Tuning a minibinder against a Caulobacter RTX toxin-activating lysine-acyltransferase

The surface covered by this 92-residue minibinder comprised an exposed strand edge, a hydrophobic patch beside it and an arginine-rich helix. It belonged to an RTX toxin-activating lysine-acyltransferase from an unclassified Caulobacter, possibly a single domain of that protein. All structures and binding outcomes here came from computation, not measurement.

Target sequence: MSDSAELAVARVDVQLGAIVKVLLATPRKAFRIGALEPQVLPALNVDQAVVLRDQRGAVQGYALWAFVTDTVLHELLTDPMRLLHRSEWNEGLNLVIMDFVALPGATRALARRLRTRELRGFEKACGIRRTEQEAARLMTFMRRRGEILDPPDMSMRRA

Starting binder: GVSVTIEEEFDDGRLRARVRIYDDEDGDPFETEALIILERVGDNTYRARIPFAFSDSGPYWDVNVTLVGDSASVDVEENLADDAADDIFDAS

Modelled complex:
Amino acid sequence: MSDSAELAVARVDVQLGAIVKVLLATPRKAFRIGALEPQVLPALNVDQAVVLRDQRGAVQGYALWAFVTDTVLHELLTDPMRLLHRSEWNEGLNLVIMDFVALPGATRALARRLRTRELRGFEKACGIRRTEQEAARLMTFMRRRGEILDPPDMSMRRA
Amino acid sequence: GVSVTIEEEFDDGRLRARVRIYDDEDGDPFETEALIILERVGDNTYRARIPFAFSDSGPYWDVNVTLVGDSASVDVEENLADDAADDIFDAS
């Protein structure tokens, strides 16, 4: 195994450990450990993850994202049980936040880390809320450029 | 700034809306767009909560919509009370 490959494996192992530490501090600690294989490891293996730490190195949160095809995005939006196959995490052009977990007080910092660092080069990222209540089912973040037009006046539209 | 477009009215009186919030954080302007369900809370008033980012327990916006004739007014209030200061997170 090359030195480069050894460093990549070590990075994945360190990230996995940090993610588990975050999960242990949340109600998700009751999830089966086997869920990590389809829901976390594919993102780590394609380097589509970030771990937020404080100045003392304590883990404060993590996020995972995928680049999916239009078809897969549609399936994610319409099927709450849809999981990504490992081949689908880096397959298309749609940037989707697949997981976002922040300990209390760390939410804005994790979001800022994504916008200004890991996802800085992307104009749009979206996330899908799969709660029973469907509120905020699809959220997008779009980088505002200096020439973006002012928001339109508020209006009501009826079908 | 903020804008709202009402996309659908459900049989039970709820509204489906597209809300766009234009914001600036540390000199990094961005737009958040959310598809939400507004609950009726009065004769012509509706409310919903939009989580900041994808967290159910963090900062949020409270969205209030008032229908006036053929138009709507919208008010959005941001609640950041529980966020920690930036200096406790990795700045690198």
């Amino acid at each position: 195994m090359s030195d480069s490959a050894e460093l990549a494996v070590a990075r994945v192992d360190v990230q996995l450990g940090a993610i588990v530490k975050v999960l242990l501090a949340t109600p998700r600690k009751a999830f089966r450990i086997g869920a990590l294989e389809p829901q976390v490891l594919p993102a780590l293996n394609v380097d589509q993850a970030v771990v937020l730490r404080d100045q003392r190195g304590a883990v404060q949160g993590y996020a995972l994202w995928a680049f999916v095809t239009d078809t897969v995005l549609h399936e994610l939006l319409t099927d709450p049980m849809r999981l990504l196959h490992r081949s689908e995490w880096n397959e298309g052009l749609n940037l989707v936040i697949m997981d976002f977990v922040a300990l209390p007080g760390a939410t804005r910092a994790l979001a800022r880390r994504l916008r200004t660092r890991e996802l800085r080069g992307f104009e749009k990222a979206c996330g899908i809320r799969r709660t029973e209540q469907e509120a905020a089912r699809l959220m997008t973040f779009m980088r505002r450029r200096g020439e973006i037009l002012d928001p339109p006046d508020m209006s009501m539209r009826r079908a | 700034g903020v804008s709202v477009t009402i996309e659908e009215e459900f049989d039970d009186g709820r509204l489906r809306a597209r809300v766009r919030i234009y914001d600036d954080e540390d000199g990094d302007p961005f737009e958040t767009e959310a598809l939400i369900i507004l609950e009726r809370v009065g004769d012509n008033t509706y409310r919903a909560r939009i989580p900041f980012a994808f967290s159910d327990s963090g900062p949020y916006w409270d969205v209030n919509v008032t229908l006036v004739g053929d138009s709507a007014s919208v008010d959005v209030e941001e609640n950041l009370a529980d966020d920690a200061a930036d200096d406790i997170f990795d700045a690198s």

Each variant was made from the parent sequence, meaning the best binder up to that point, and compared with it. Changes were always to the binder and came in pairs, so an outcome belonged to both together.

1. The first variant carried P59D+E78D. Binder P59 had rested against target T107 and R108, and E78 had formed a salt bridge with R108. Versus the parent sequence, this variant was predicted to be the weaker binder, and it was dropped. It could not be placed reliably on the target, so its contacts were unknown. Aspartate lacks proline's rigid ring and has less reach than glutamate, and either difference may have mattered.

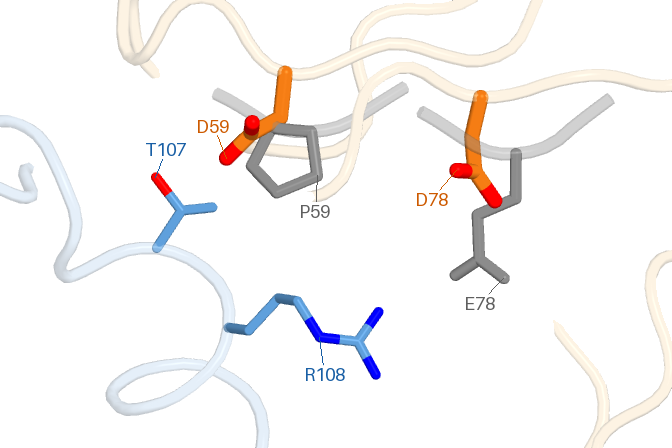
P59D+E78D laid onto the parent's pose near T107 and R108, with old side chains in gray, new ones in orange and target residues in blue. Only one of the repeated predictions is pictured each time, with dashes for its possible hydrogen bonds; the text follows the consensus of the predictions, so the two can differ.

2. Next came E33D+F54I. Binder E33 had made a backbone hydrogen bond with target T140, while F54 had nestled among target I97, F100, C126, G127, M139 and F141. The predicted outcome for binding was a steep decline, and the parent sequence stayed. No trustworthy pose emerged. Branched isoleucine might fill that hydrophobic pocket less well than a flat ring, but aspartate is also a poor strand former.

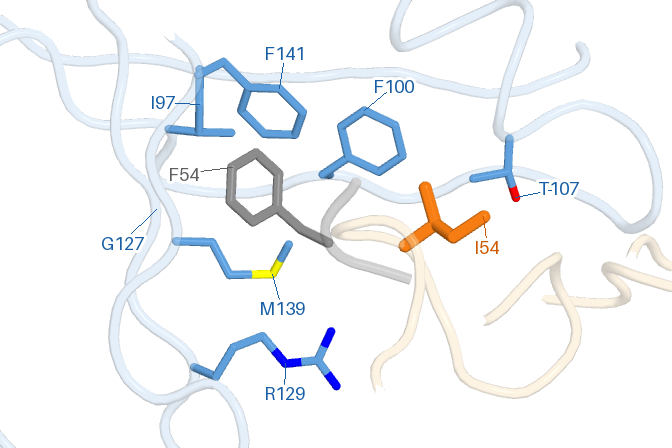
F54I laid onto the parent's pose, among target I97, F100, G127, M139 and F141.

3. In E31I+A72L, the outgoing glutamate had paired its backbone with target M142, and the alanine had touched target M156. With these changes, modelled affinity rose, and the variant became the parent sequence. Binder I31 kept the backbone bond and added side-chain contact with target M142 and R144, while binder E33 also met M142. L72 had no lasting partner, and contacts with target P152 and R158 disappeared. Isoleucine suits strands and nonpolar neighbours, so better packing along the paired strands was a plausible explanation.

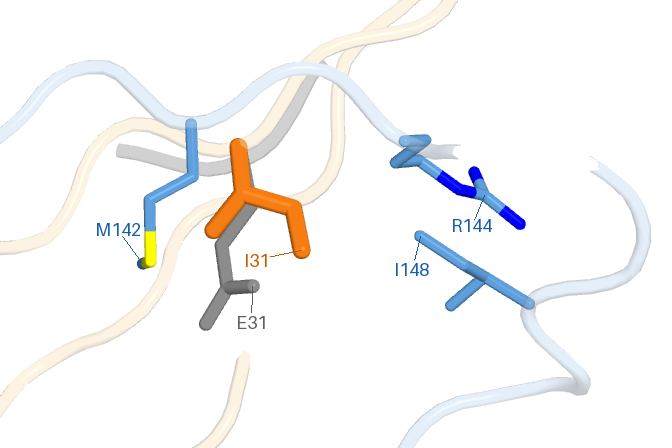
E31I beside target M142, R144 and I148.

4. L35I+F54I replaced a leucine that had both lain against target L138 and bonded to its backbone, along with the phenylalanine in the pocket. There was reason to expect much weaker binding, and the pair was discarded. The model gave no dependable placement. F54I had now accompanied a large setback with two different partners, which cast suspicion on losing the ring without isolating it.

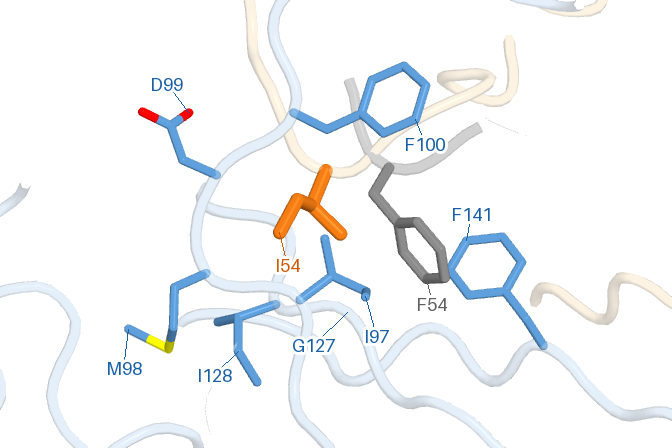
F54I with target I97, F100, G127 and F141 around it.

5. R20G+F54K removed an arginine that had only grazed target M142 and put lysine in place of the ring lying against target I97, F100 and F141. The computed verdict was severe impairment, leaving the parent sequence in place. The pose was again uncertain. A positive charge would be costly in a hydrophobic pocket on an arginine-rich surface, and glycine could also have loosened the binder's second strand.

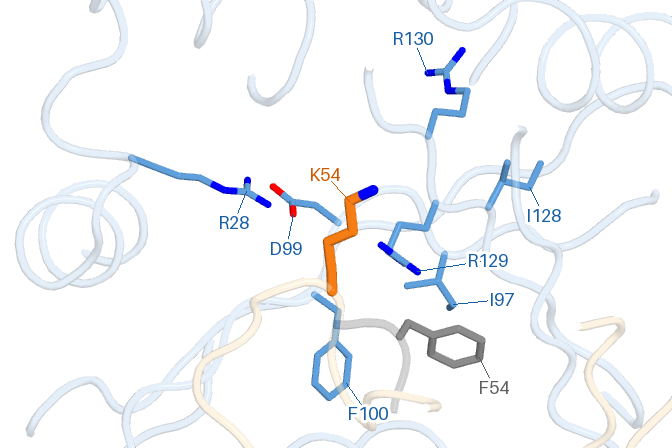
F54K laid onto the parent's pose, near target I97, F100, R129 and R130.

6. D28S+E78Q neutralized two acids. Binder D28 had formed salt bridges with target R115 and R143, whereas E78 no longer had a regular partner in this parent sequence. The variant was predicted to be a far weaker binder and was set aside. With no reliable pose, the cause remained open. Serine offered neither the charge to pair with those arginines nor much surface to lie against them.

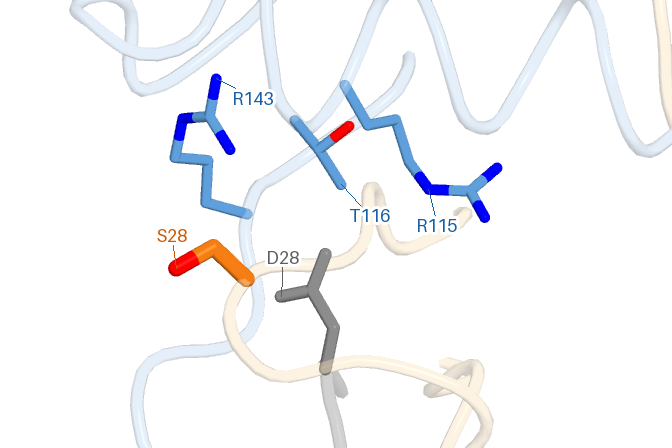
D28S near target R115, T116 and R143.

7. I21V+I36N altered two strand residues, of which I21 had made no persistent target contact and I36 had brushed target R137. The predicted outcome was essentially no change, so the parent sequence was retained. V21 stayed clear of the target, and N36 brushed R137 as before. Neither side chain appeared to contribute much to the interface.

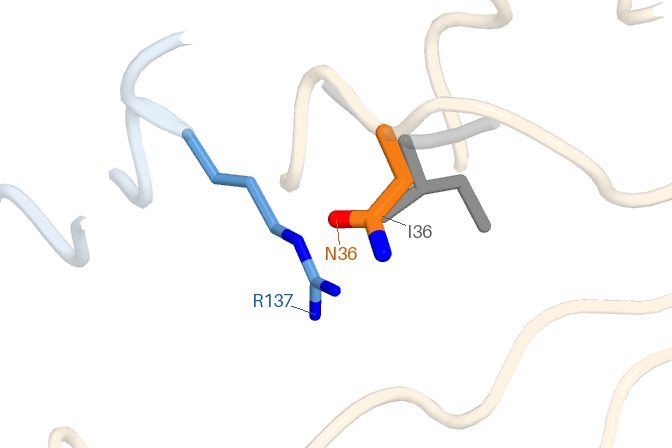
I36N next to target R137.

8. V2D+S57I changed a valine that had leaned on target M154 and a loop serine that had lightly touched target A102 and T107. Modelled affinity fell sharply, and the variant was rejected. Its position on the target was unresolved. Aspartate would be a poor partner for methionine, and isoleucine might have crowded the loop, but neither explanation could be confirmed.

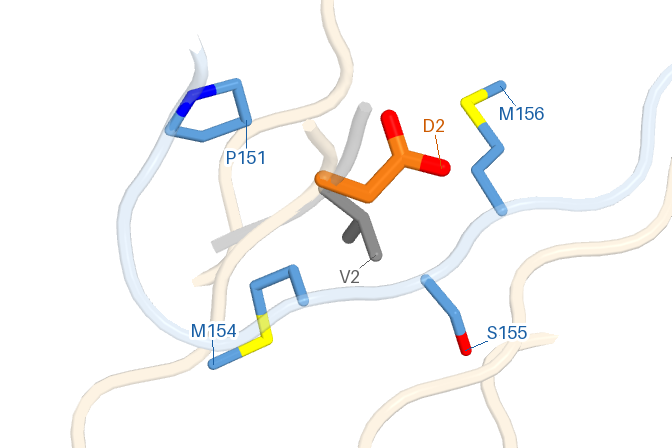
V2D laid onto the parent's pose, by target P151, M154 and M156.

9. Y22R+V74F involved residues facing the target's C-terminal tail, with Y22 against P151 and V74 against M154. The pair was expected to weaken binding and was not kept. Binder R22 merely skimmed target D150, F74 found no stable contact, and binder L35 lost its packing with target L138. The longer side chains apparently gave up nonpolar contacts without replacing them.

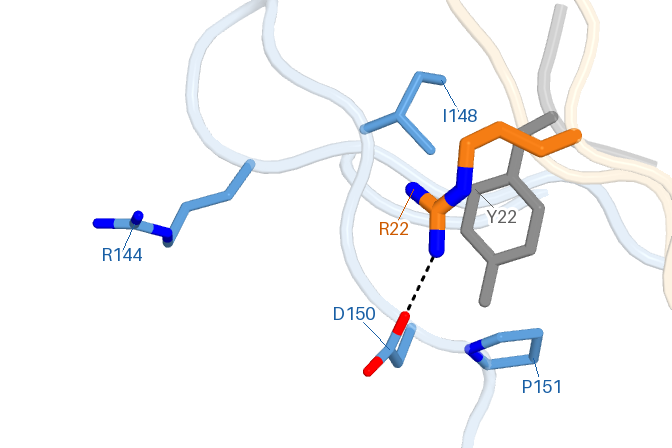
Y22R near target R144, I148, D150 and P151.

10. In R16D+D90F, the arginine had lacked a consistent target partner, while the aspartate had formed salt bridges with target R113 and R117. The computed verdict was improvement, making this the new parent sequence. The pose shifted: binder D16 formed a salt bridge with target R137, binder I37 settled against that same arginine, and F90 lay against target D99. Binder D82 gained a hydrogen bond to target T107, although contacts with target L138 and M139 were lost. Reversing the charge at position 16 plausibly suited this basic surface, but repositioning the binder's tail could also have helped.

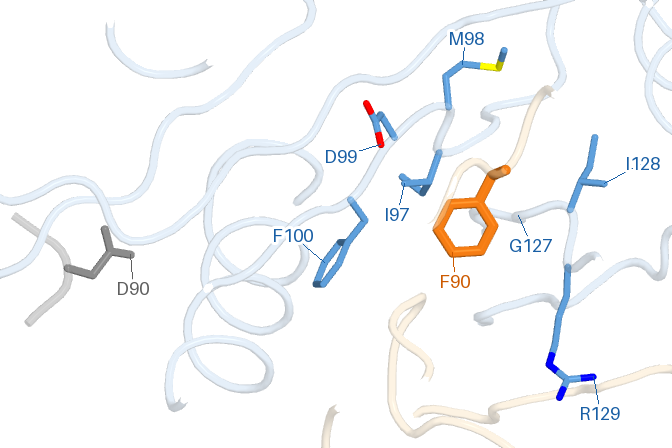
D90F with the old binder laid onto the new pose, near target I97, D99, F100 and R129.

11. F52Y+D86S added a hydroxyl to a ring that had rested on target R108 and replaced an aspartate that by now had no regular contact. This variant was predicted to be a much stronger binder and took over as the parent sequence. Y52 stayed on R108. Binder S86 made a backbone hydrogen bond with target A102 and both touched and hydrogen-bonded to target T107. Binder I88 gained contact with target I97, and binder D82 with R108. Small, neutral serine may have let the tail lie closer, even though this brought binder D87 near the like-charged target D99. The tyrosine's share was not tested separately.

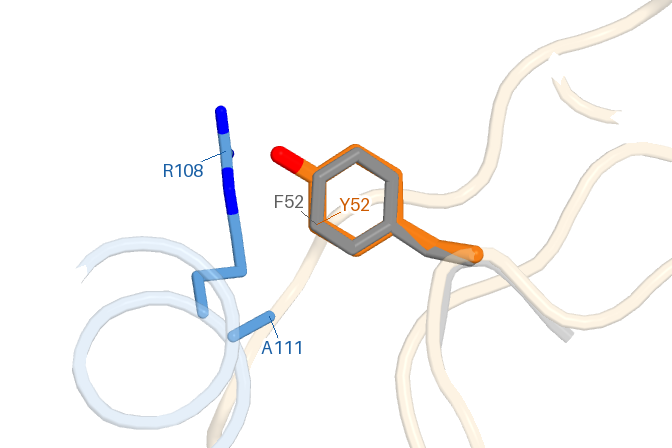
F52Y beside target R108 and A111.

12. E25I+S92A exchanged a glutamate that had formed salt bridges with target R112 and R115, and a terminal serine without a lasting contact. The predicted outcome was little or no change, and the parent sequence stood. I25 lay against target R112, R115 and T116, and A92 grazed target P80 and R130. Binder D26 picked up a salt bridge with R112. That bridge and packing along the arginines' nonpolar stems may have offset the lost charge.

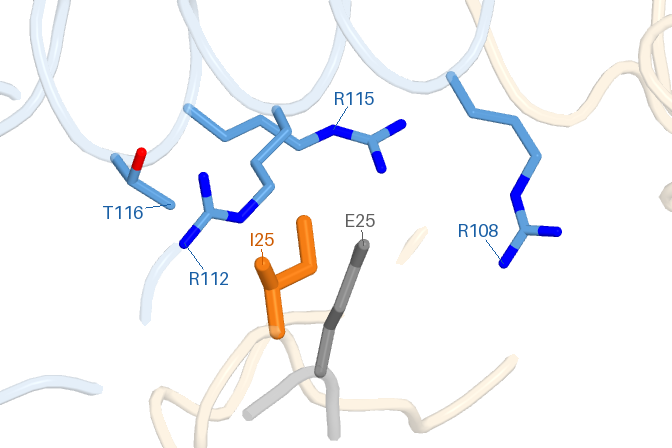
E25I facing target R108, R112, R115 and T116.

13. T32I+I36T altered the binder's pairing strand, where T32 had touched target F141 and I36 had made only glancing contact with target R129 and R137. Modelled affinity rose, and both changes entered the parent sequence. The new residues kept the same partners. Elsewhere, binder E25 gained a salt bridge with target R108, while binder F30 left F141 and binder D82 lost a hydrogen bond to target T107. Isoleucine was perhaps a better neighbour for an aromatic ring, though the contacts did not clearly explain the gain.

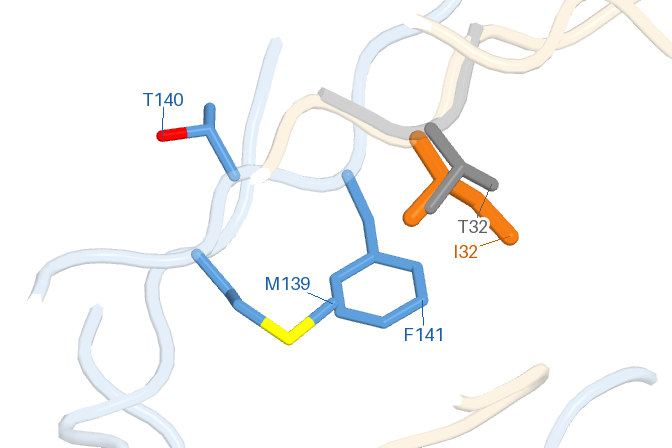
T32I alongside target M139, T140 and F141.

14. A84R+F89Y lay in the binder's tail. A84 had skimmed the target around L103 to T107, and F89 had sat against target G127, I128, R129 and M139. There was reason to expect weaker binding, so the parent sequence was kept. R84 made the same slight contacts, but Y89 moved to target R28 and hydrogen-bonded to target Q39. Binder I88 lost its hold on target I97, M98 and F100. The added hydroxyl may have favored another site and drawn the tail off the hydrophobic patch.

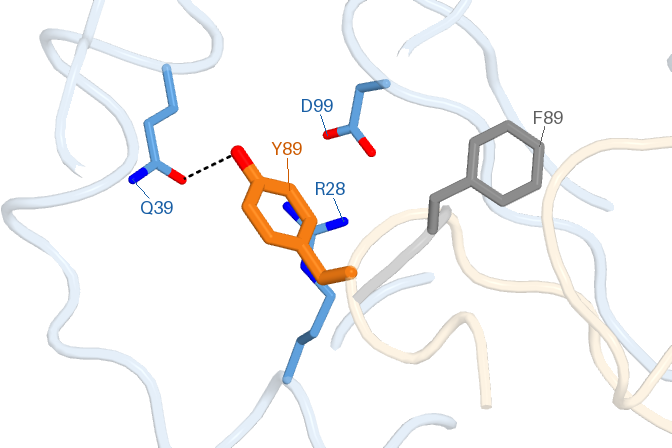
F89Y with the old binder laid onto the new pose, near target R28, Q39 and D99.

15. F30M+F89N replaced two rings, F30 against target R115 and F89 against target G127 to R129 and M139. The computed verdict was impairment, and neither change was adopted. M30 reached target R115, F141, M142 and R143, but binder E25 and D28 lost their salt bridges with R115. N89 traded its packing for a hydrogen bond to target D99, and binder I88 left target I97. As with tyrosine, a more polar residue at position 89 seemed to unsettle the tail, although the lost bridges could also have counted.

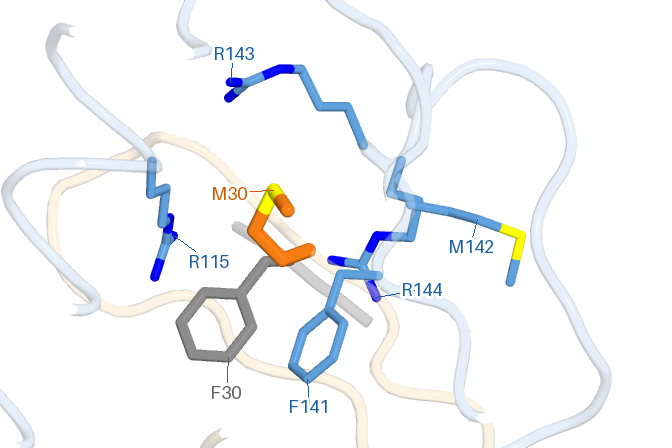
F30M among target R115, F141, M142 and R143.

16. D28W+F54Y changed the aspartate paired with target R115 and the ring seated among target I97, F100, G127 and F141. Versus the parent sequence, this was predicted to be about an equally good binder, and it was not carried forward. W28 spread over target T116, R120 and R143, while Y54 kept the pocket contacts and added target L114. Preserving a ring probably preserved the fit, and tryptophan's broad face may have compensated for the salt bridge in a way serine could not.

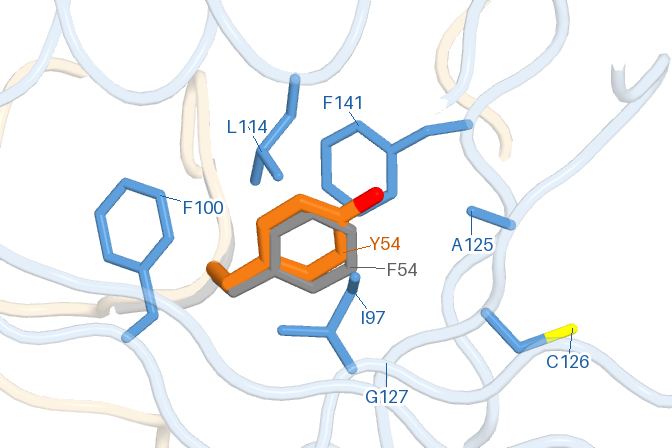
F54Y among target I97, F100, L114, G127 and F141.

The best design overall was variant 13, which carried R16D+E31I+T32I+I36T+F52Y+A72L+D86S+D90F. It was predicted to bind far better than the starting design, with a confidently modelled interface.

Final binder: GVSVTIEEEFDDGRLDARVRIYDDEDGDPFIIEALTILERVGDNTYRARIPYAFSDSGPYWDVNVTLVGDSLSVDVEENLADDAASDIFFAS

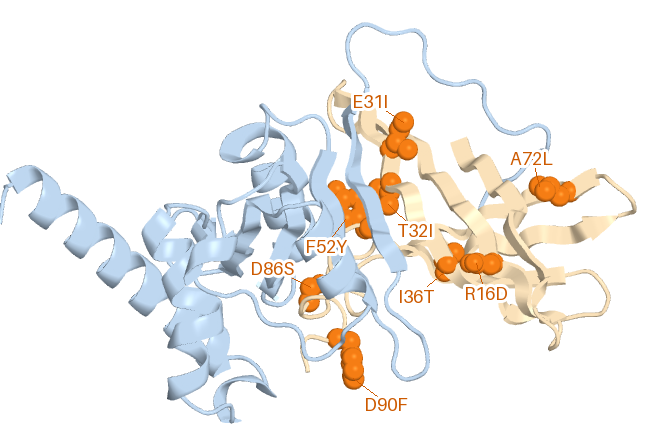
The final complex, with the target in pale blue, the binder in pale orange and side chains that differ from the start as orange spheres.

The predictions favored a binder whose positions 29, 31, 33 and 35 paired through the backbone with target R144, M142, T140 and L138, with isoleucines at 31 and 32 covering M142 and F141. They favored an aromatic ring at 54, phenylalanine or tyrosine, in the pocket lined by target I97, F100 and F141. In the binder's tail, they favored a small polar S86 by target A102 and T107, with hydrophobic I88 and F89 on the neighbouring strands.

Around this core, the predictions favored acids at binder positions 16, 25, 28 and 56 facing target arginines, although large nonpolar residues were tolerated at 25 and 28. Binder Y52 and P59 supplied packing against target R108. With the caution that no change was tested alone, the things to avoid were a nonaromatic residue at 54, added polarity at 89, and giving up a salt bridge or nonpolar contact with nothing to take its place.